# Fitting a nanobody to a surface-adhesin E family protein

An isoleucine at the start of a helix stands out in a site built mostly of strands and loops. It belongs to our target, a surface-adhesin E family protein from Paraburkholderia dipogonis.

Target sequence: MIKLAITLTLVGATQLAHAAEWELYSRGSDMSVFVATDRIVRNGDYVETWQKFIYDKPQRTGKKPYNYSIDQITVYCNPAGYALRLHSITYYTKGGNSVDSISGDGPWENIVPDSIAEGVVTRVCRQ

Starting nanobody: QVQLQESGGGLVQPGGSLRLSCAASGTTISNYILGWYRQAPGKERELVASITFNGSTNYAESVEGRFTISRDNVKNTLYLQMNSLKPEDTAMYYCRDFFYDSWGQGTQVTVSS

Predicted starting complex, target first:
Amino acid sequence: MIKLAITLTLVGATQLAHAAEWELYSRGSDMSVFVATDRIVRNGDYVETWQKFIYDKPQRTGKKPYNYSIDQITVYCNPAGYALRLHSITYYTKGGNSVDSISGDGPWENIVPDSIAEGVVTRVCRQ
Amino acid sequence: QVQLQESGGGLVQPGGSLRLSCAASGTTISNYILGWYRQAPGKERELVASITFNGSTNYAESVEGRFTISRDNVKNTLYLQMNSLKPEDTAMYYCRDFFYDSWGQGTQVTVSS
Repeated sequence: MIKLAITLTLVGATQLAHAAEWELYSRGSDMSVFVATDRIVRNGDYVETWQKFIYDKPQRTGKKPYNYSIDQITVYCNPAGYALRLHSITYYTKGGNSVDSISGDGPWENIVPDSIAEGVVTRVCRQ
Repeated sequence: QVQLQESGGGLVQPGGSLRLSCAASGTTISNYILGWYRQAPGKERELVASITFNGSTNYAESVEGRFTISRDNVKNTLYLQMNSLKPEDTAMYYCRDFFYDSWGQGTQVTVSS
């Protein structure tokens, strides 16, 4: 009787979830705005991704202070008129704990010169 | 570019009410995030109320229950209704449109007997 001992070495690609790759695309008067360059989903002229607002100081509206927000967005990448819409905002403490979340599709906002969103076009739209 | 203009400030007695307005010239105010800030003498500017794209609002603890932020899409105007005013509400009030990162020049509110 031949016993074949098969040592099964599972070389699995154990991939831990990693933080999004945030690229700075705009600077406001008291915050910096980033886009997740590794979370882009394209569907024709529409680009779905995430942006992050990091405030210079904790924001203290309501009973829960927050340091940054992460927004779900769609960018309309048409040179005849670039636009952005929000789908959600989630507010976080400095330690990364969610303190509030707002969802529901917002209207399209045109991206014009000198808007916060102006820089997102060069980051996520094909030029 | 987008220019914001506040109005409706003034001198009022404690317990009184004022309604501030904010309008844009050259375009509409956005439906992104809008806010009212105030700055009292010797203090840093603070956010006192905000409204988001779905109509959700947030308030500083010091004004909650007394102040109401609202947006009128027909008039393209942001409002701050201020009730039960106190001397500590005395400040220059500014509106902000976060989409454009635009600020108004401010309107003074003075609460004094």

All structures and binding outcomes here are computed predictions, not measurements. Numbering is sequential along each chain and follows no antibody scheme. Residues belong to the binder unless assigned to the target. Each variant is compared with the reference, the best design so far.

## T28→F and F99→W

T28 in CDR1 has no steady contact, while F99 in CDR3 lies against target E109, N110, S115 and A117. With both substitutions, the nanobody is predicted to bind better and becomes the reference.

W99 keeps those contacts, reaches target L84 and I111, and hydrogen-bonds to the target N110 backbone. F28 finds no steady partner, so the larger ring at 99 is the likelier contributor, although neither change is tested alone.

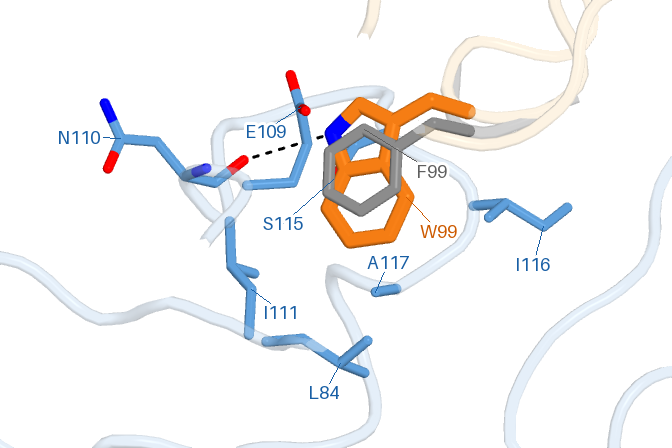
F99→W beside target L84, E109, N110 and I116, with the old side chain gray, the new one orange and target residues blue. Here and below, any dashes link polar atoms that lie close in one sampled model; the discussion ignores those that don't recur across predictions.

## Y32→Q and Y100→R

Y32 in CDR1 hydrogen-bonds to target Q51 and rests on target F53 and L86. Y100 in CDR3 grazes the target around S115. If the binder takes on both substitutions, its predicted engagement is severely impaired.

No reliable pose emerges. Losing the ring at 32 may leave hydrophobic surface uncovered.

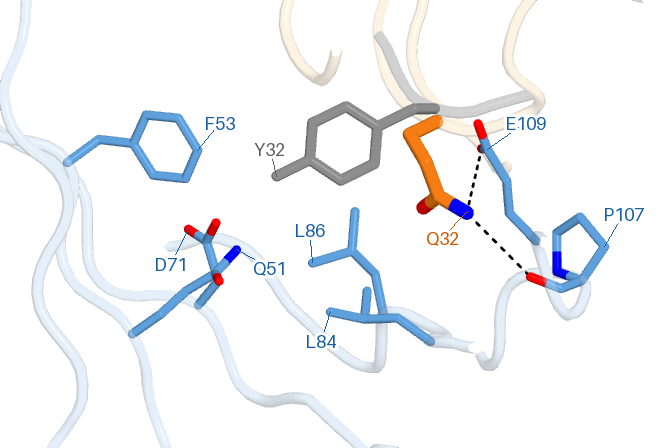
Y32→Q near target Q51, F53, D71 and L86.

## N58→Y, W99→S and D101→E

N58 in CDR2 brushes target T61, W99 spans target L84 and I116, and D101 in CDR3 hydrogen-bonds to target S29. This variant is dropped, with far worse predicted binding.

Its placement is uncertain. Serine cannot fill tryptophan's space, and the longer glutamate may misalign the bonds to target S29.

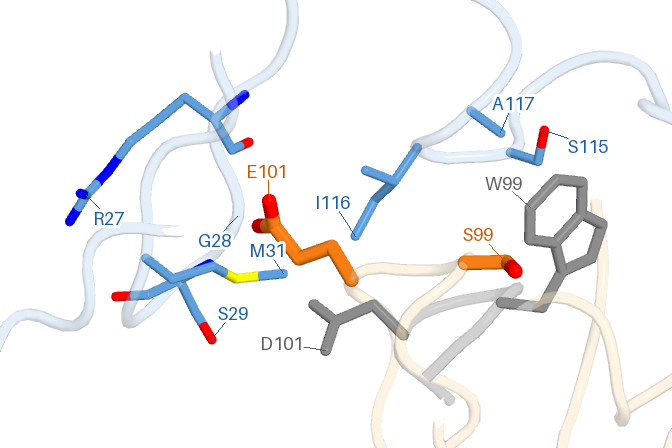
W99→S and D101→E near target G28, S29, I116 and A117.

## F98→V and Y100→E

In CDR3, F98 only skims target M31, Y55 and I116, and Y100 sits loosely by target S115. The pair yields a better predicted binder, which becomes the reference.

V98 settles against target Y55, and E100 hydrogen-bonds to the backbone of target I116 and A117. A carboxylate suits the exposed amide groups at a helix's start, which may explain the gain. Meanwhile, Y32 exchanges its bond to target Q51 for bonds to target S69 and D71.

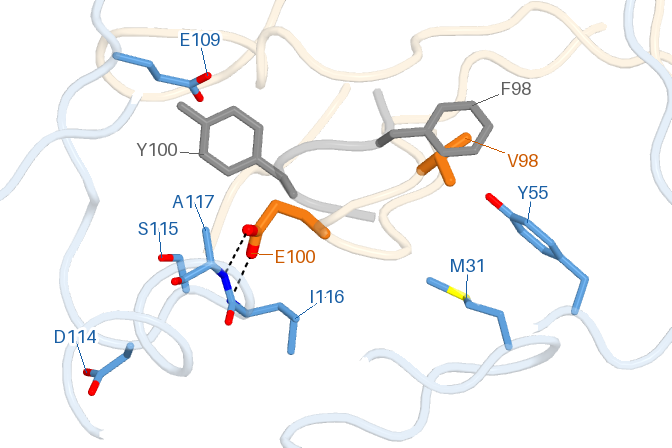
F98→V and Y100→E beside target Y55, S115, I116 and A117.

## Y32→K and E100→F

Y32 contacts target F53, D71 and L86, while E100 caps the helix. With these substitutions, engagement is expected to suffer greatly.

K32 forms a salt bridge with target E109, and F100 touches target E109 and A117. Apparently this does not repay the lost tyrosine contacts and helix hydrogen bonds.

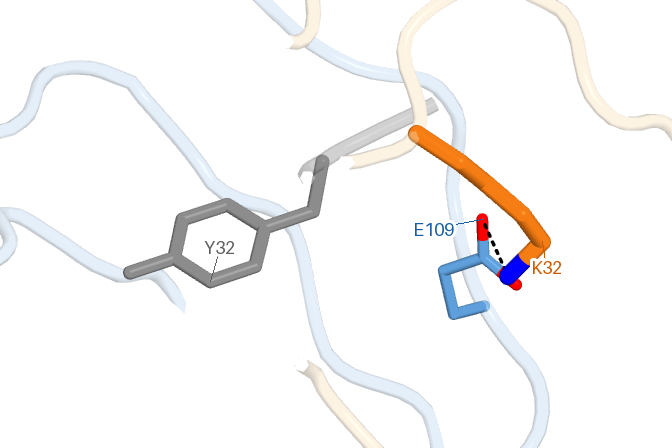
Y32→K beside target E109, with the old binder laid onto the new pose.

## F53→L, N58→G and R96→K

Binder F53 in CDR2 covers target L86 through I89, N58 bonds to target T61 and G62, and R96 in CDR3 pairs with target D30. The variant is discarded, as modelled binding is much poorer.

Without a trustworthy pose the cause is unclear, though glycine necessarily gives up any side-chain bonds at 58.

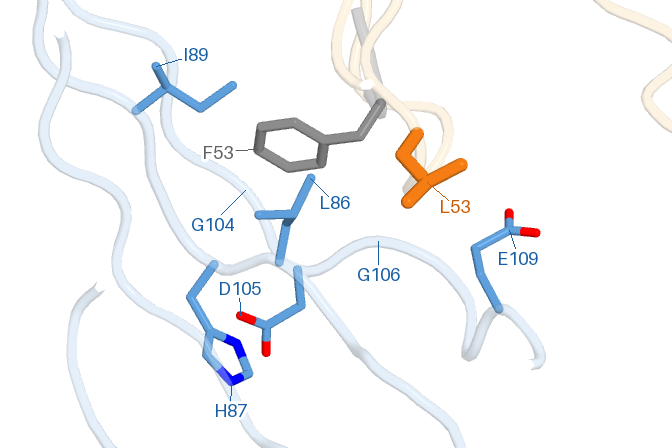
F53→L near target L86, H87, I89 and G106.

## F28→S, F53→L and V98→I

F28 grazes target N110, binder F53 lies across the strand carrying target L86, and V98 meets target Y55. Together, the substitutions give a far poorer predicted binder.

No dependable pose results. Leucine may cover the strand less well in this setting, but the other changes could also contribute.

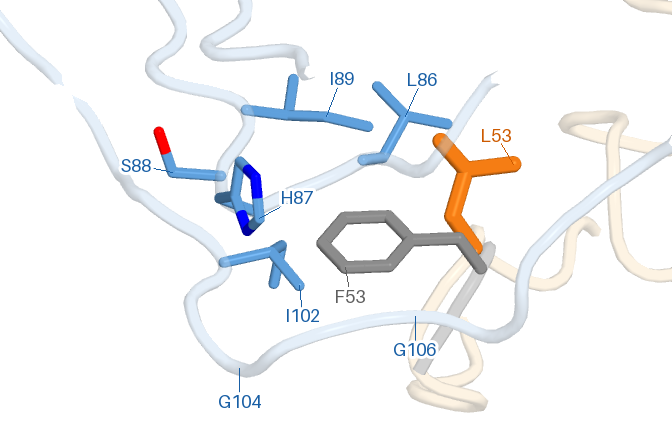
F53→L near target L86, I89 and I102, with the variant laid onto the earlier design's pose.

## S56→G and D101→E

S56 in CDR2 touches target I102, and D101 fits against target G28, S29 and M31. If the binder adopts both changes, predicted engagement falls sharply.

The complex cannot be placed with confidence. Both variants containing E101 fare badly, suggesting that this target loop prefers the shorter aspartate.

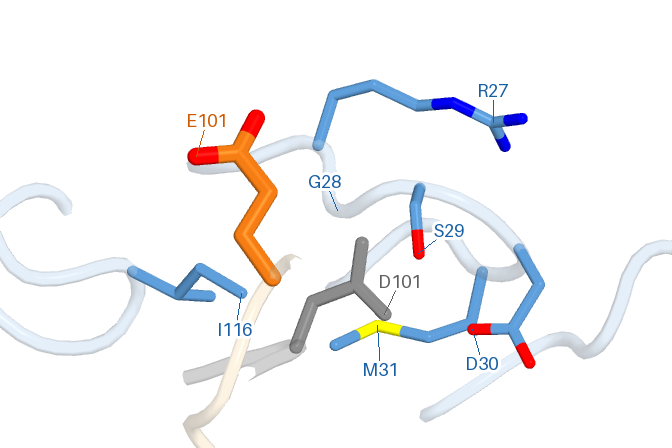
D101→E beside target G28, S29, D30 and M31.

## F53→W and S56→G

Binder F53 rests on target L86, I89 and I102, sharing the last with S56. This variant is rejected, being predicted to bind far worse.

W53 adds a hydrogen bond to the target G104 backbone, but G56 loses contact and Y32 leaves target F53, S69 and D71. The bulkier ring may unseat CDR1.

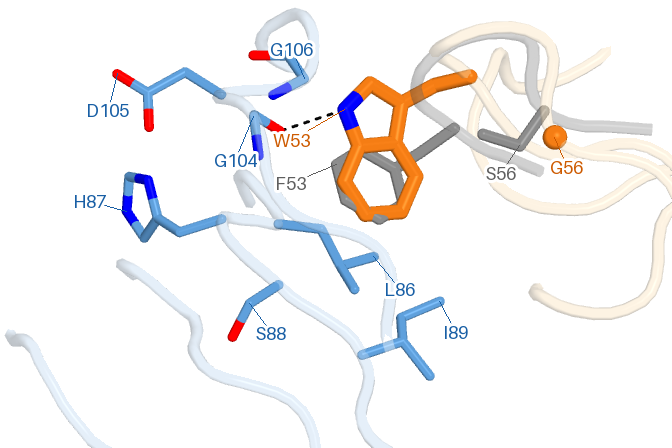
F53→W and S56→G near target L86, I89 and G104.

## S30→N and E100→Y

S30 in CDR1 scarcely reaches target E109, while E100 bonds to the helix backbone. These substitutions make a much poorer binder in the prediction.

N30 leans on target E109. Y100 contacts target N110, V112 and S115 but leaves the helix uncapped, which is the probable cost.

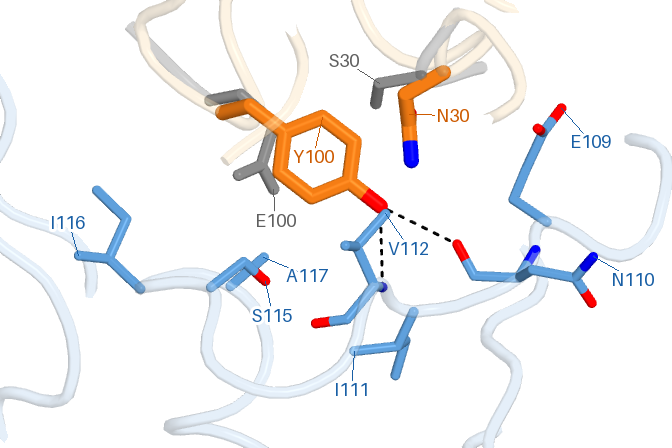
S30→N and E100→Y near target E109, N110, V112 and I116.

## F28→A, F53→W and E100→R

F28 brushes target N110, binder F53 covers target L86 and I89, and E100 holds target I116 and A117. With all three replaced, computed engagement is greatly weakened.

A28 has no steady partner, and W53 again coincides with Y32 losing its hydrogen bonds. R100 trades the helix cap for a salt bridge to target E109. Either loss could matter.

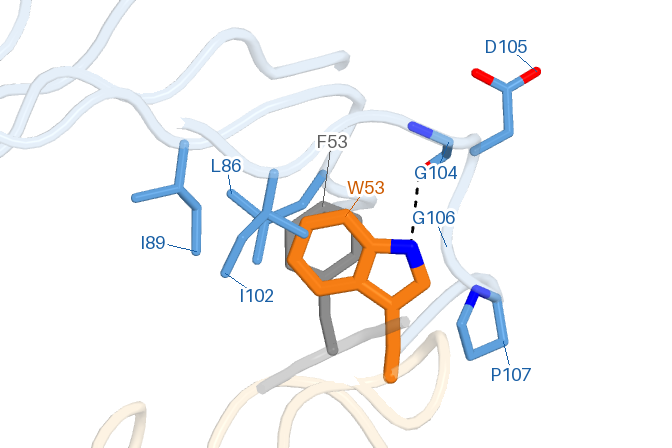
F53→W among target L86, I89, I102, G104 and P107.

## T52→E and N58→Q

In CDR2, T52 lightly touches target Y91 and I102, while N58 bonds to target T61 and G62. The variant is set aside for weaker predicted binding.

E52 gains a hydrogen bond to target Y91, but Q58 only skims its neighbours and E100 loses its bond to target I116. The losses seem to outweigh the gain.

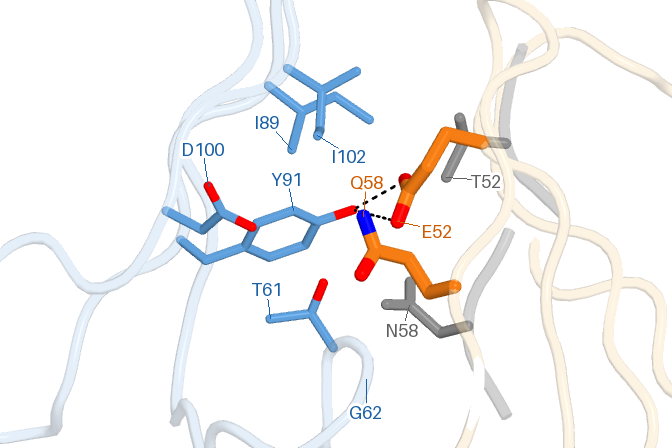
T52→E and N58→Q near target T61, G62, Y91 and I102.

## S30→K, N54→T and W99→F

S30 grazes target E109, and N54 in CDR2 bonds to the target S103 backbone. W99 now lies against target Q51, F53 and L84 and bonds to target Y25. The substitutions produce a poorer predicted binder.

K30 pairs with target E109 and T54 touches target I102 and G104, but the hydrogen bonds from 54 and 99 vanish. F99 retains the packing, so tryptophan's ring NH may matter.

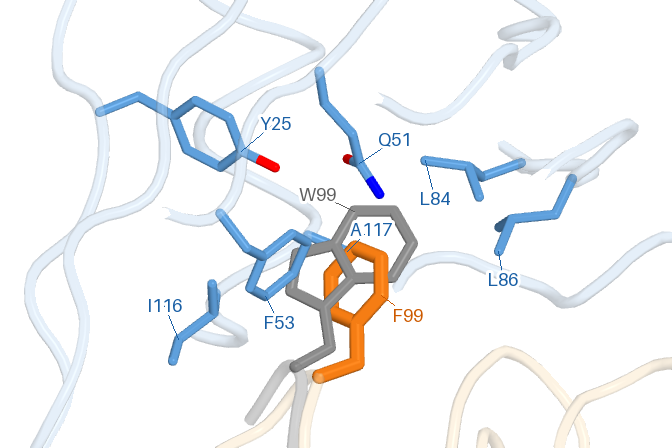
W99→F among target Y25, Q51, F53 and L84.

## I29→Q, S30→R and Y32→S

In CDR1, I29 and S30 just reach target E109, whereas Y32 is seated against target F53, D71 and L86. If the binder takes on these changes, its predicted engagement is impaired.

Q29 and R30 both engage target E109, the arginine through a salt bridge, but S32 holds nothing steadily. Exposed polar contacts appear to be a poor substitute for the tyrosine.

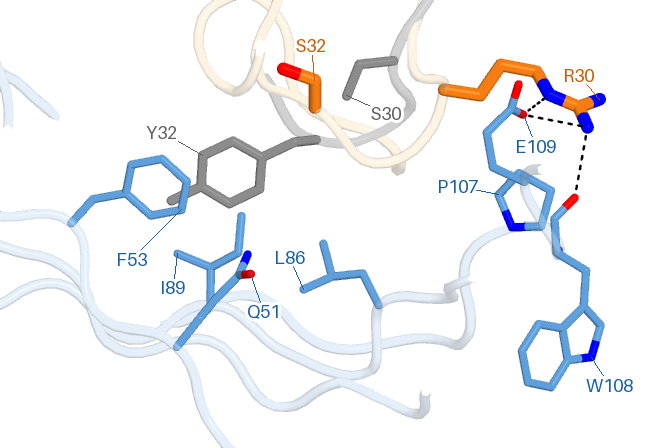
Y32→S and S30→R near target F53, L86, W108 and E109.

## R96→K and E100→W

R96 forms a salt bridge with target D30, and E100 caps the helix. This variant is dropped because it is expected to bind worse.

K96 preserves the bridge. W100 rests on target V112 and S115 without bonding to the backbone, again pointing to the lost cap.

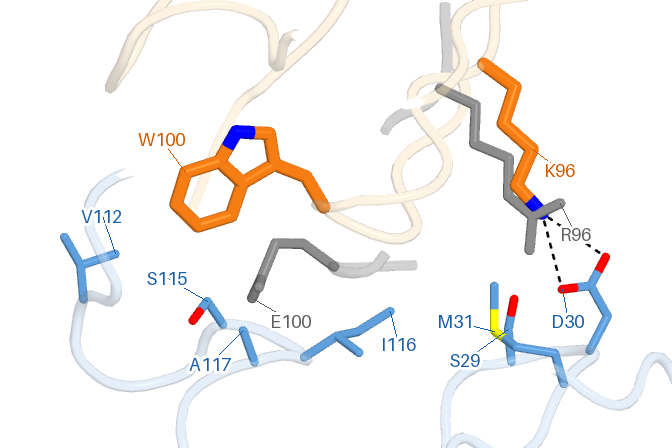
R96→K and E100→W near target D30, V112, S115 and I116.

## F53→L, S56→G and N58→R

Binder F53 covers target L86 through I89, S56 touches target I102, and N58 bonds to target T61 and G62. These CDR2 substitutions give a better predicted binder, which becomes the reference.

The pose shifts. R58 bonds to target T61, lies against target Y66 and Y91, and forms a salt bridge with target D100. L53 meets target L86, P107 and E109, G56 makes little contact, and Y32 gains target Q51, I73 and L84. Because L53 and G56 also occur in rejected variants, arginine's reach and charge plausibly make the difference, although the three may act together.

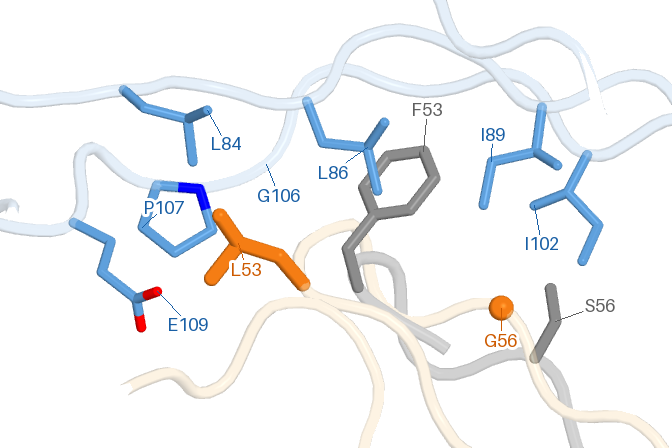
F53→L and S56→G near target L86, I102, P107 and E109.

## I33→V, N54→R and R96→G

I33 in CDR1 touches target F53, N54 contacts target L86 and G104, and R96 pairs with target D30. With these substitutions, modelled engagement is severely reduced.

The binder adopts a different pose in which none of the new residues makes steady contact. The lost salt bridge and crowding at 54 are both possible causes.

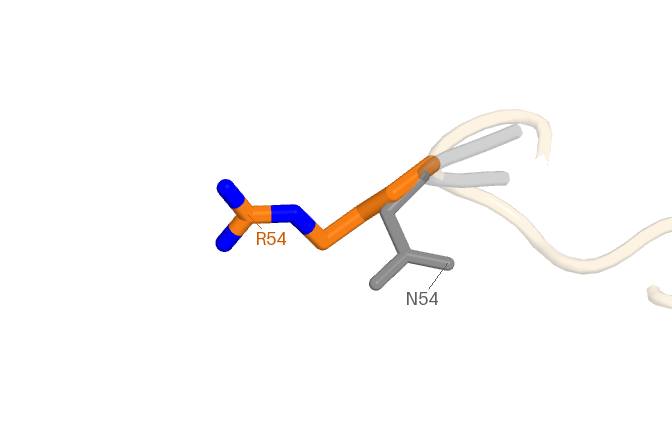
N54→R, with the old binder laid onto the new pose and no target residue close enough to draw.

## What this target wants from a binder

The best design carries T28→F, F53→L, S56→G, N58→R, F98→V, F99→W and Y100→E. It is predicted to bind far better than the start, with a confidently modelled interface.

Final sequence: QVQLQESGGGLVQPGGSLRLSCAASGTFISNYILGWYRQAPGKERELVASITLNGGTRYAESVEGRFTISRDNVKNTLYLQMNSLKPEDTAMYYCRDVWEDSWGQGTQVTVSS

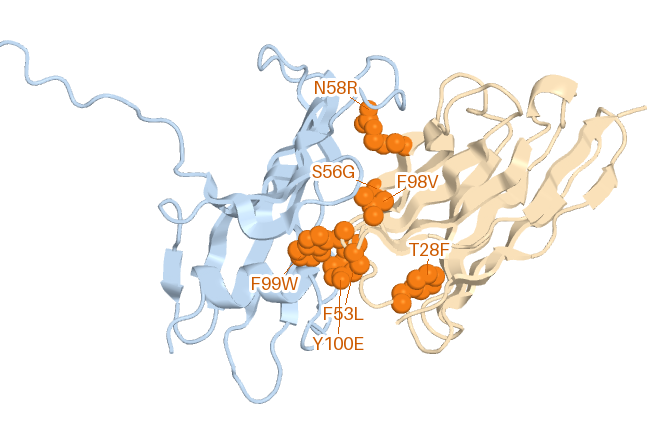
The final complex, with the target pale blue, the binder pale orange and side chains that differ from the start as orange spheres.

The predictions favor an aromatic core that also forms hydrogen bonds: Y32 and W99 both lie against target F53 and L84, with Y32 bonding to target Q51 and D71 and W99 to target Y25. Around this core, they favor glutamate at 100 to cap the helix at target I116, aspartate at 101 for target S29, a positive residue at 96 for target D30, and arginine at 58 for target D100. L53 and G56 are favored only in company with R58.

The predictions disfavor removing the ring at 32, shrinking 99, lengthening 101, placing tryptophan at 53, or putting aromatic or positive residues at 100. New salt bridges to target E109 never offset the losses that accompany them. Since every variant combines substitutions, these preferences remain inferences.